Interviewer: The target is ribosomal RNA large subunit methyltransferase H from Ureaplasma parvum serovar 3.

Target sequence: MMIKIISVGKLKQKAFVDLINDYLKRINHYLKCQEIVVSDEPEPVQISNKSLEQIKSKEASKIFKNINQNDFVIALIIESNIISSETLAKKIQQWLNTFSHDICFIIGGSNGLHESIYERANYHLSMSKMTFAHGLAKVMLCEQIYRALSILNNGKYHK

Starting minibinder sequence: MIRVRMRRVRLGGVELRIEKPDGKVKPFLYDEDDDADVLRHILRQIVRGESPEDAERAYRRLVREFRKHFSGEERRRILDRLEELFSEVLEELR

Every structure and effect described here comes from a computed prediction of the interface, not from measurement.

What happens when the binder takes Gly12 to Tyr together with Gln45 to Arg?

Designer: Predicted affinity falls sharply. In the parent sequence, the backbone of Gly12, on the second strand, hydrogen bonds to target Gln94, while Gln45, on the first helix, bonds to the backbone of target Glu119. The mutant has no reliable placement on the target. A tyrosine ring may crowd the close backbone approach, but either mutation could be responsible, and neither is kept.

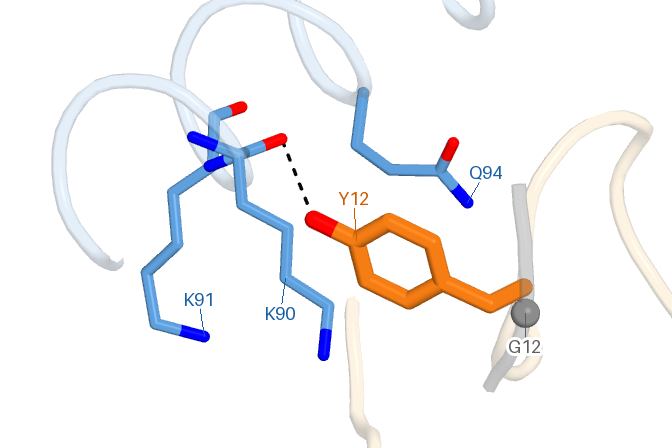
Binder Gly12 to Tyr, with the old residue in gray, the new in orange, and target Lys90, Lys91 and Gln94 in blue. In every panel, a dashed line is a polar contact in that particular model; a bond that most other predictions lack is treated as absent in the text.

Interviewer: How about Glu15 to Ser with Asp31 to Glu?

Designer: That mutant ranks worse. Binder Glu15, on the second strand, only grazes target Thr98 and Phe99, while Asp31, in a loop, forms a salt bridge with target Lys90. Glutamate keeps the charge but reaches farther, and serine shortens position 15. Either might disturb the fit, though the predicted complex is too uncertain to show how.

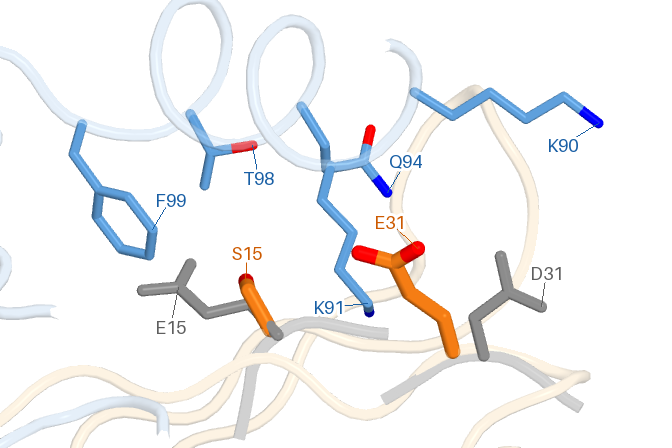
Binder Asp31 to Glu and Glu15 to Ser, with target Lys90, Lys91, Gln94, Thr98 and Phe99.

Interviewer: What does Gly12 to Leu do alone?

Designer: It ranks far worse. The parent's backbone hydrogen bond to target Gln94 gives way to a complex with no settled arrangement. Glycine takes little room and allows backbone angles that other residues resist, so leucine probably either crowds the site or distorts the strand.

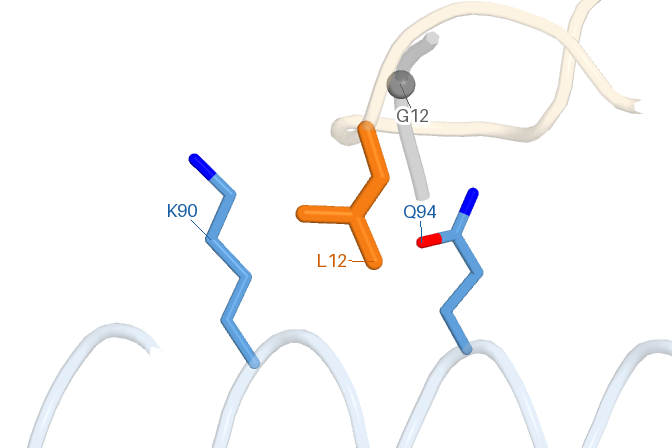
Binder Gly12 to Leu, with target Lys90 and Gln94.

Interviewer: And next door, Leu11 to Phe?

Designer: Predicted affinity rises greatly, and this mutant becomes the parent sequence. The leucine, in a binder loop, rests against target Gln93 and Gln94. Phenylalanine lies against target Gln93 and Asn97, and its backbone hydrogen bonds to Gln94. These helix residues are polar, but their flat amides and methylene groups offer surfaces that an aromatic ring can cover, which may explain the gain.

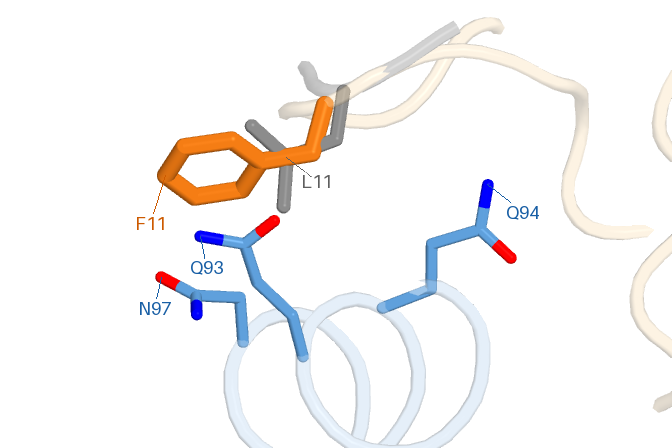
Binder Leu11 to Phe, with target Gln93, Gln94 and Asn97.

Interviewer: What follows from Phe11 to Arg?

Designer: A steep fall in predicted affinity, so Phe11 stays. Without the ring against target Gln93 and Asn97, the binder cannot be placed with confidence. Arginine can hydrogen bond to amides, but its flexible, charged side chain seems a poor substitute for that packing.

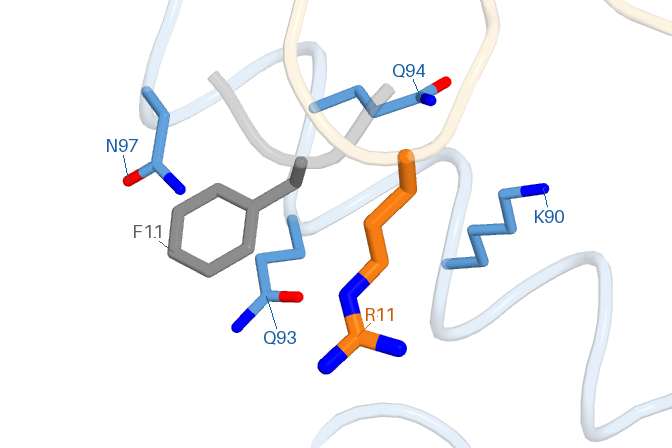
Binder Phe11 to Arg, with target Lys90, Gln93, Gln94 and Asn97.

Interviewer: How does Leu29 to Ile with Leu93 to Phe fare?

Designer: It ranks better, and both mutations enter the parent sequence. Binder Leu29, on the third strand, sits against target Gln94, Trp95 and Phe99. Isoleucine keeps those neighbours and adds Thr98. Its branching near the backbone suits strands and may fit this partly aromatic patch more closely. Binder position 93, on the third helix, makes no lasting target contact before or after. Ile29 is thus the likelier contributor, although the pair is never separated.

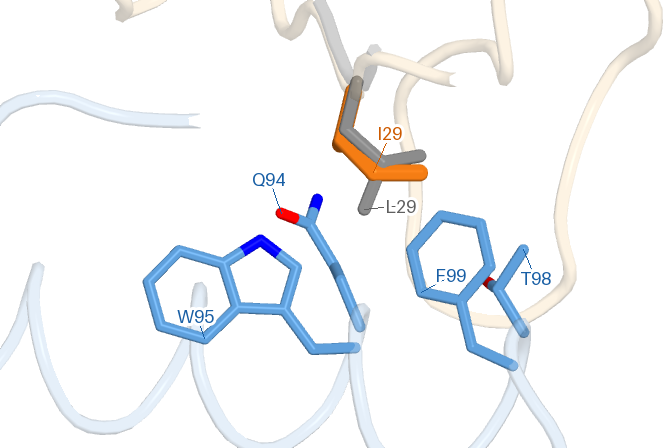
Binder Leu29 to Ile, with target Gln94, Trp95, Thr98 and Phe99.

Interviewer: What about Arg10 to His, Asp37 to Leu and Arg48 to Glu together?

Designer: This mutant ranks far worse. In the parent, loop residue Arg10 leans on target Asn97, and Asp37, on the first helix, touches target Ser80 and bonds to the backbone of Asn81. Binder Arg48, in another loop, forms salt bridges with target Glu115 and Glu119. Glutamate there would plausibly repel that acidic patch, but with no dependable bound structure, the mutations cannot be disentangled.

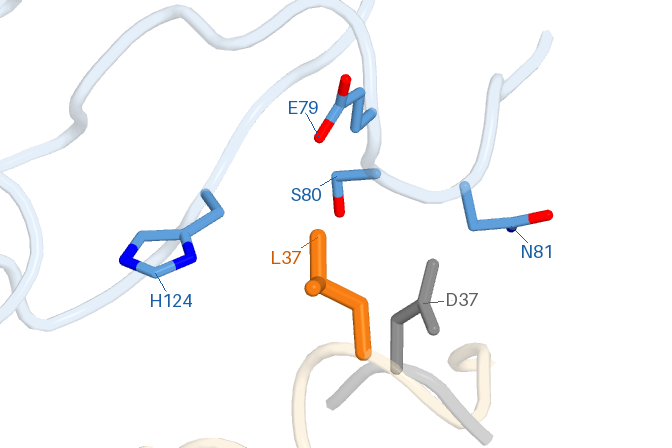
Binder Asp37 to Leu, overlaid on the parent's pose, with target Glu79, Ser80, Asn81 and His124.

Interviewer: And Asp31 to Ile with Arg48 to Leu?

Designer: Predicted affinity falls a long way. Binder Asp31 pairs with target Lys90 and hydrogen bonds to Gln94, while binder Arg48 pairs with target Glu115 and Glu119. Hydrocarbon side chains can make none of those bonds, and the mutant finds no convincing position. Charge pairing probably matters at one or both sites.

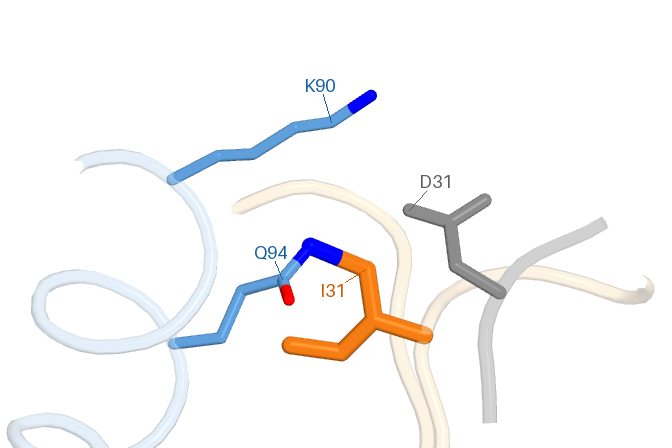
Binder Asp31 to Ile, with target Lys90 and Gln94.

Interviewer: What comes of Gly12 to Lys, Asp37 to Gln and Gln45 to His?

Designer: The ranking is far worse. Binder Lys12 loses glycine's bond to target Gln94, Gln37 merely brushes target Asn81, and His45 loses the bond to the backbone of target Glu119. The effects also spread. Binder Phe11, Phe28 and Ile29 lose their packing with target Asn97, Asn122 and Trp95, respectively. New contacts from binder Arg10 and Phe11 to target Gln94, and from binder Asp31 to target Lys91, apparently fail to compensate.

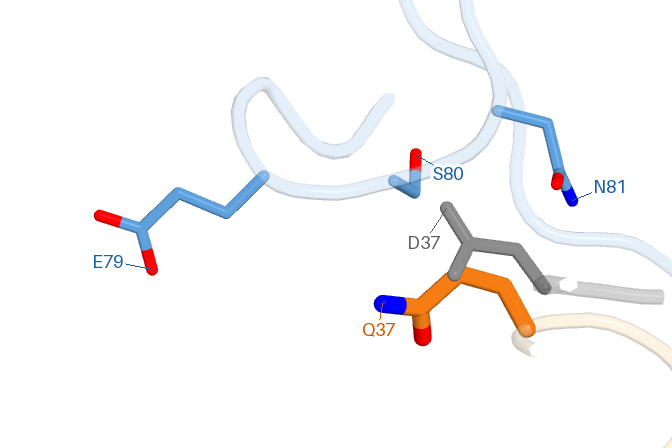
Binder Asp37 to Gln, with target Glu79, Ser80 and Asn81.

Interviewer: How do Gln45 to Asn, Glu50 to Gln and Glu74 to Ala compare with the parent?

Designer: Predicted affinity rises, and all three are carried forward. The shorter Asn45 only skims target Glu119, giving up glutamine's hydrogen bond. Binder positions 50, in a loop, and 74, on the third helix, have no persistent target contact in either form. The contacts do not explain this gain, though they suggest the bond from position 45 is dispensable.

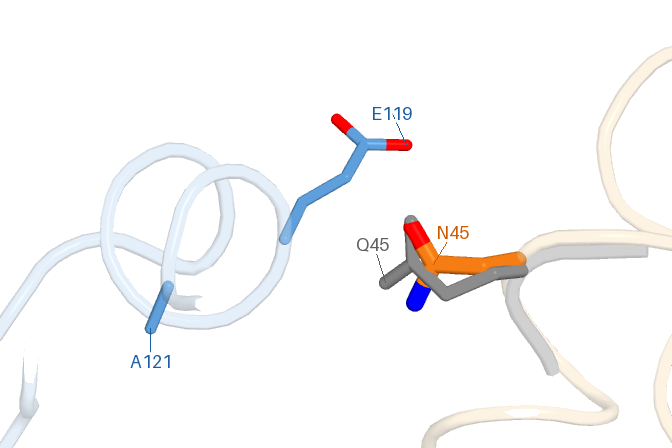
Binder Gln45 to Asn, with target Glu119 and Ala121.

Interviewer: What is the effect of Glu15 to Arg with Asp34 to Ser?

Designer: It ranks far worse than the new parent sequence. There, Glu15 lies against target Thr98 and Phe99, and loop residue Asp34 forms a salt bridge with target Lys91. The mutant sits differently, with Arg15 bonding to the backbone of target Ala121 and Ser34 to target Asn81. Removing these acidic side chains may undermine the original arrangement, and fresh hydrogen bonds need not mean a better interface.

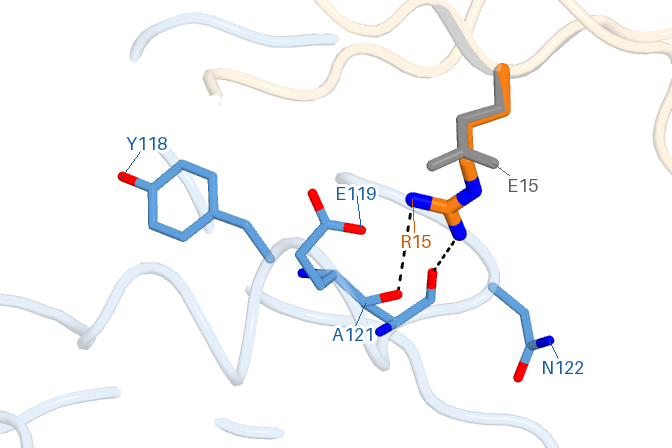
Binder Glu15 to Arg, with the parent overlaid on the mutant's pose, beside target Tyr118, Glu119, Ala121 and Asn122.

Interviewer: And Phe11 to Arg combined with Glu15 to Ile?

Designer: Predicted affinity falls heavily. The parent has Phe11 against target Gln93 and Asn97, and Glu15 against target Thr98 and Phe99, whereas the mutant's placement is unresolved. Arg11 was damaging alone and could account for this, so little can be concluded about Ile15.

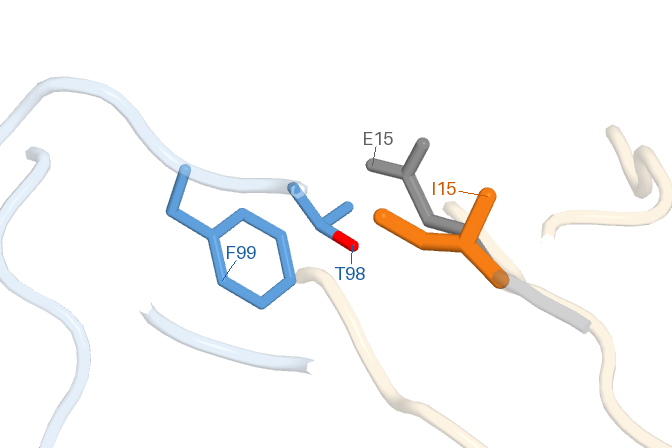
Binder Glu15 to Ile, overlaid on the parent's pose, with target Thr98 and Phe99.

Interviewer: What about Arg7 to Met, Val9 to Ala and Phe11 to Leu?

Designer: Together they rank far worse. Binder Arg7 and Val9, on the first strand, lightly touch target Thr98, and their replacements lose that contact. Leu11 still meets target Gln93, Gln94 and Asn97, but lacks the backbone hydrogen bond to Gln94. This fits the earlier preference for phenylalanine, although the strand mutations may contribute.

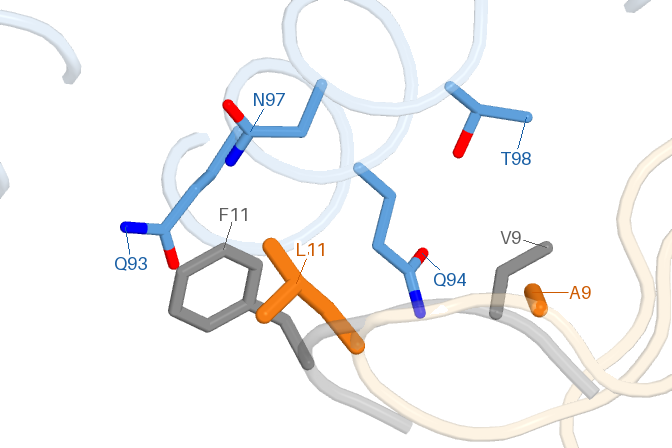
Binder Phe11 to Leu and Val9 to Ala, with target Gln93, Gln94, Asn97 and Thr98.

Interviewer: How does Phe11 to Trp with Asp35 to Leu turn out?

Designer: There is a large fall in predicted affinity. The parent's Phe11 fits against target Gln93 and Asn97, and its loop residue Asp35 touches target Asn81. No trustworthy complex emerges for the mutant. Tryptophan may be too bulky, or leucine may suit the target's polar loop poorly.

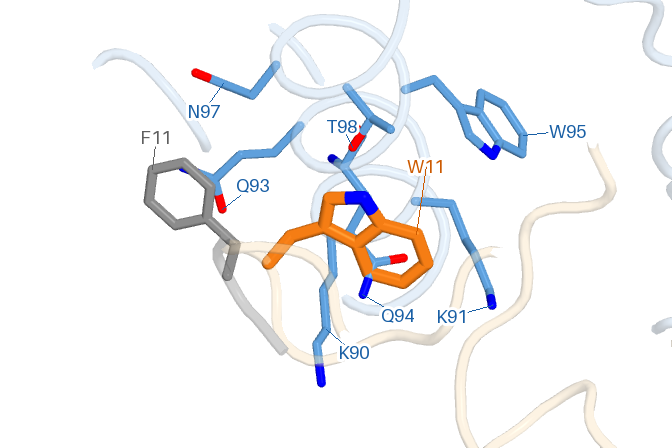
Binder Phe11 to Trp, overlaid on the parent's pose, with target residues including Gln93, Gln94, Trp95 and Asn97.

Interviewer: What do Phe11 to Thr, Gly12 to Ser and Pro27 to Thr give?

Designer: A far worse ranking. In the parent, positions 11 and 12 both bond through their backbones to target Gln94. Binder Pro27, on the third strand, nestles against target Phe99, and its backbone bonds to target Asn122. The mutant has no clear docking position, and losing the aromatic ring, the glycine or the rigid proline could each play a part.

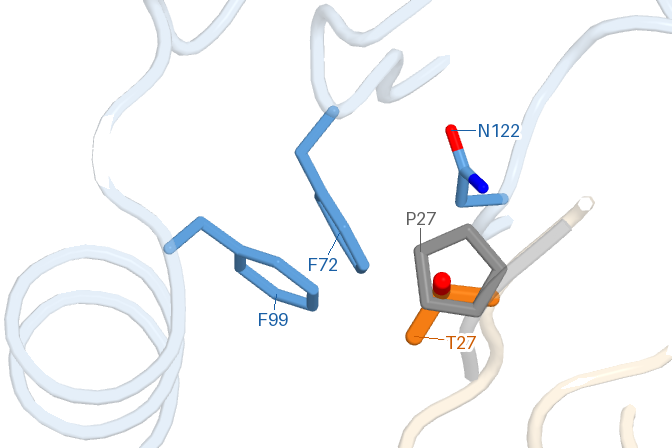
Binder Pro27 to Thr, with target Phe72, Phe99 and Asn122.

Interviewer: And Gly12 to Leu in the current parent sequence?

Designer: Predicted affinity again falls sharply. Glycine's backbone bond to target Gln94 disappears, and leucine makes no stable contact in its place. The preference for glycine seems to hold whether its neighbour at position 11 is leucine or phenylalanine.

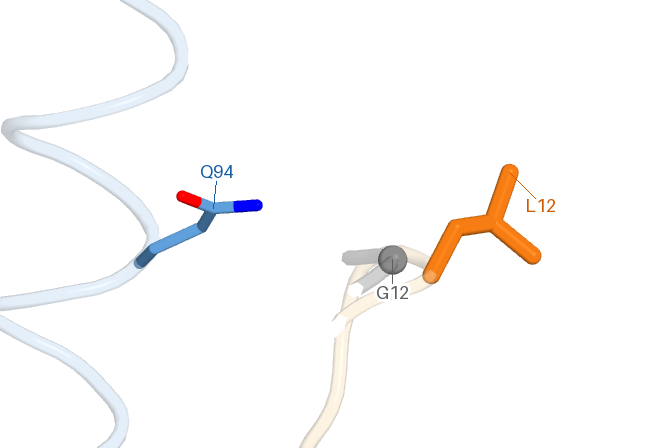
Binder Gly12 to Leu, with target Gln94.

Interviewer: Which design ranks best overall?

Designer: The one carrying Leu11 to Phe, Leu29 to Ile, Gln45 to Asn, Glu50 to Gln, Glu74 to Ala and Leu93 to Phe. It ranks far better than the start, and its interface is confidently predicted.

Final sequence: MIRVRMRRVRFGGVELRIEKPDGKVKPFIYDEDDDADVLRHILRNIVRGQSPEDAERAYRRLVREFRKHFSGEARRRILDRLEELFSEVLEEFR

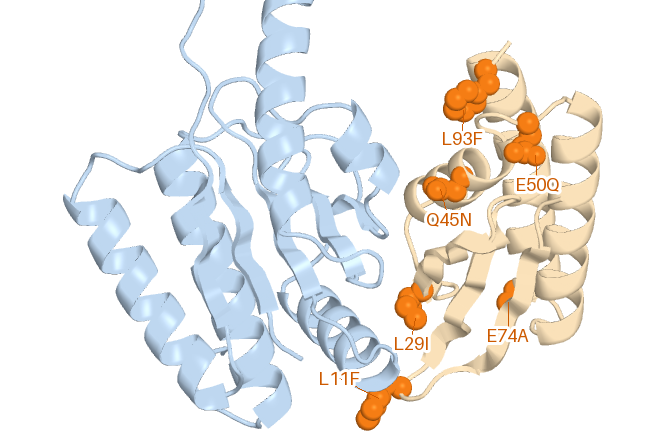
The whole final complex, with the target in pale blue, the binder in pale orange, and side chains that differ from the start as orange spheres.

Interviewer: So what does this target want from a binder?

Designer: The predictions favor a close fit along the target stretch from Gln93 to Phe99. The clearest preferences are phenylalanine at binder position 11 and glycine at 12, both with backbones bonded to target Gln94. With less direct support, they favor a branched hydrophobic residue such as Ile29 against target Trp95, Thr98 and Phe99, with binder Pro27 and Glu15 packing alongside.

Around that patch, they favor complementary charges, with binder Asp31 and Asp34 facing target Lys90 and Lys91, and binder Arg48 facing target Glu115 and Glu119, though this rests on combined mutations. Binder Lys26, Phe28 and His41 also meet the target between Glu119 and His124, but their alternatives are untested. The predictions argue against adding bulk at position 12, replacing the phenyl ring at 11, and removing or reversing the paired charges.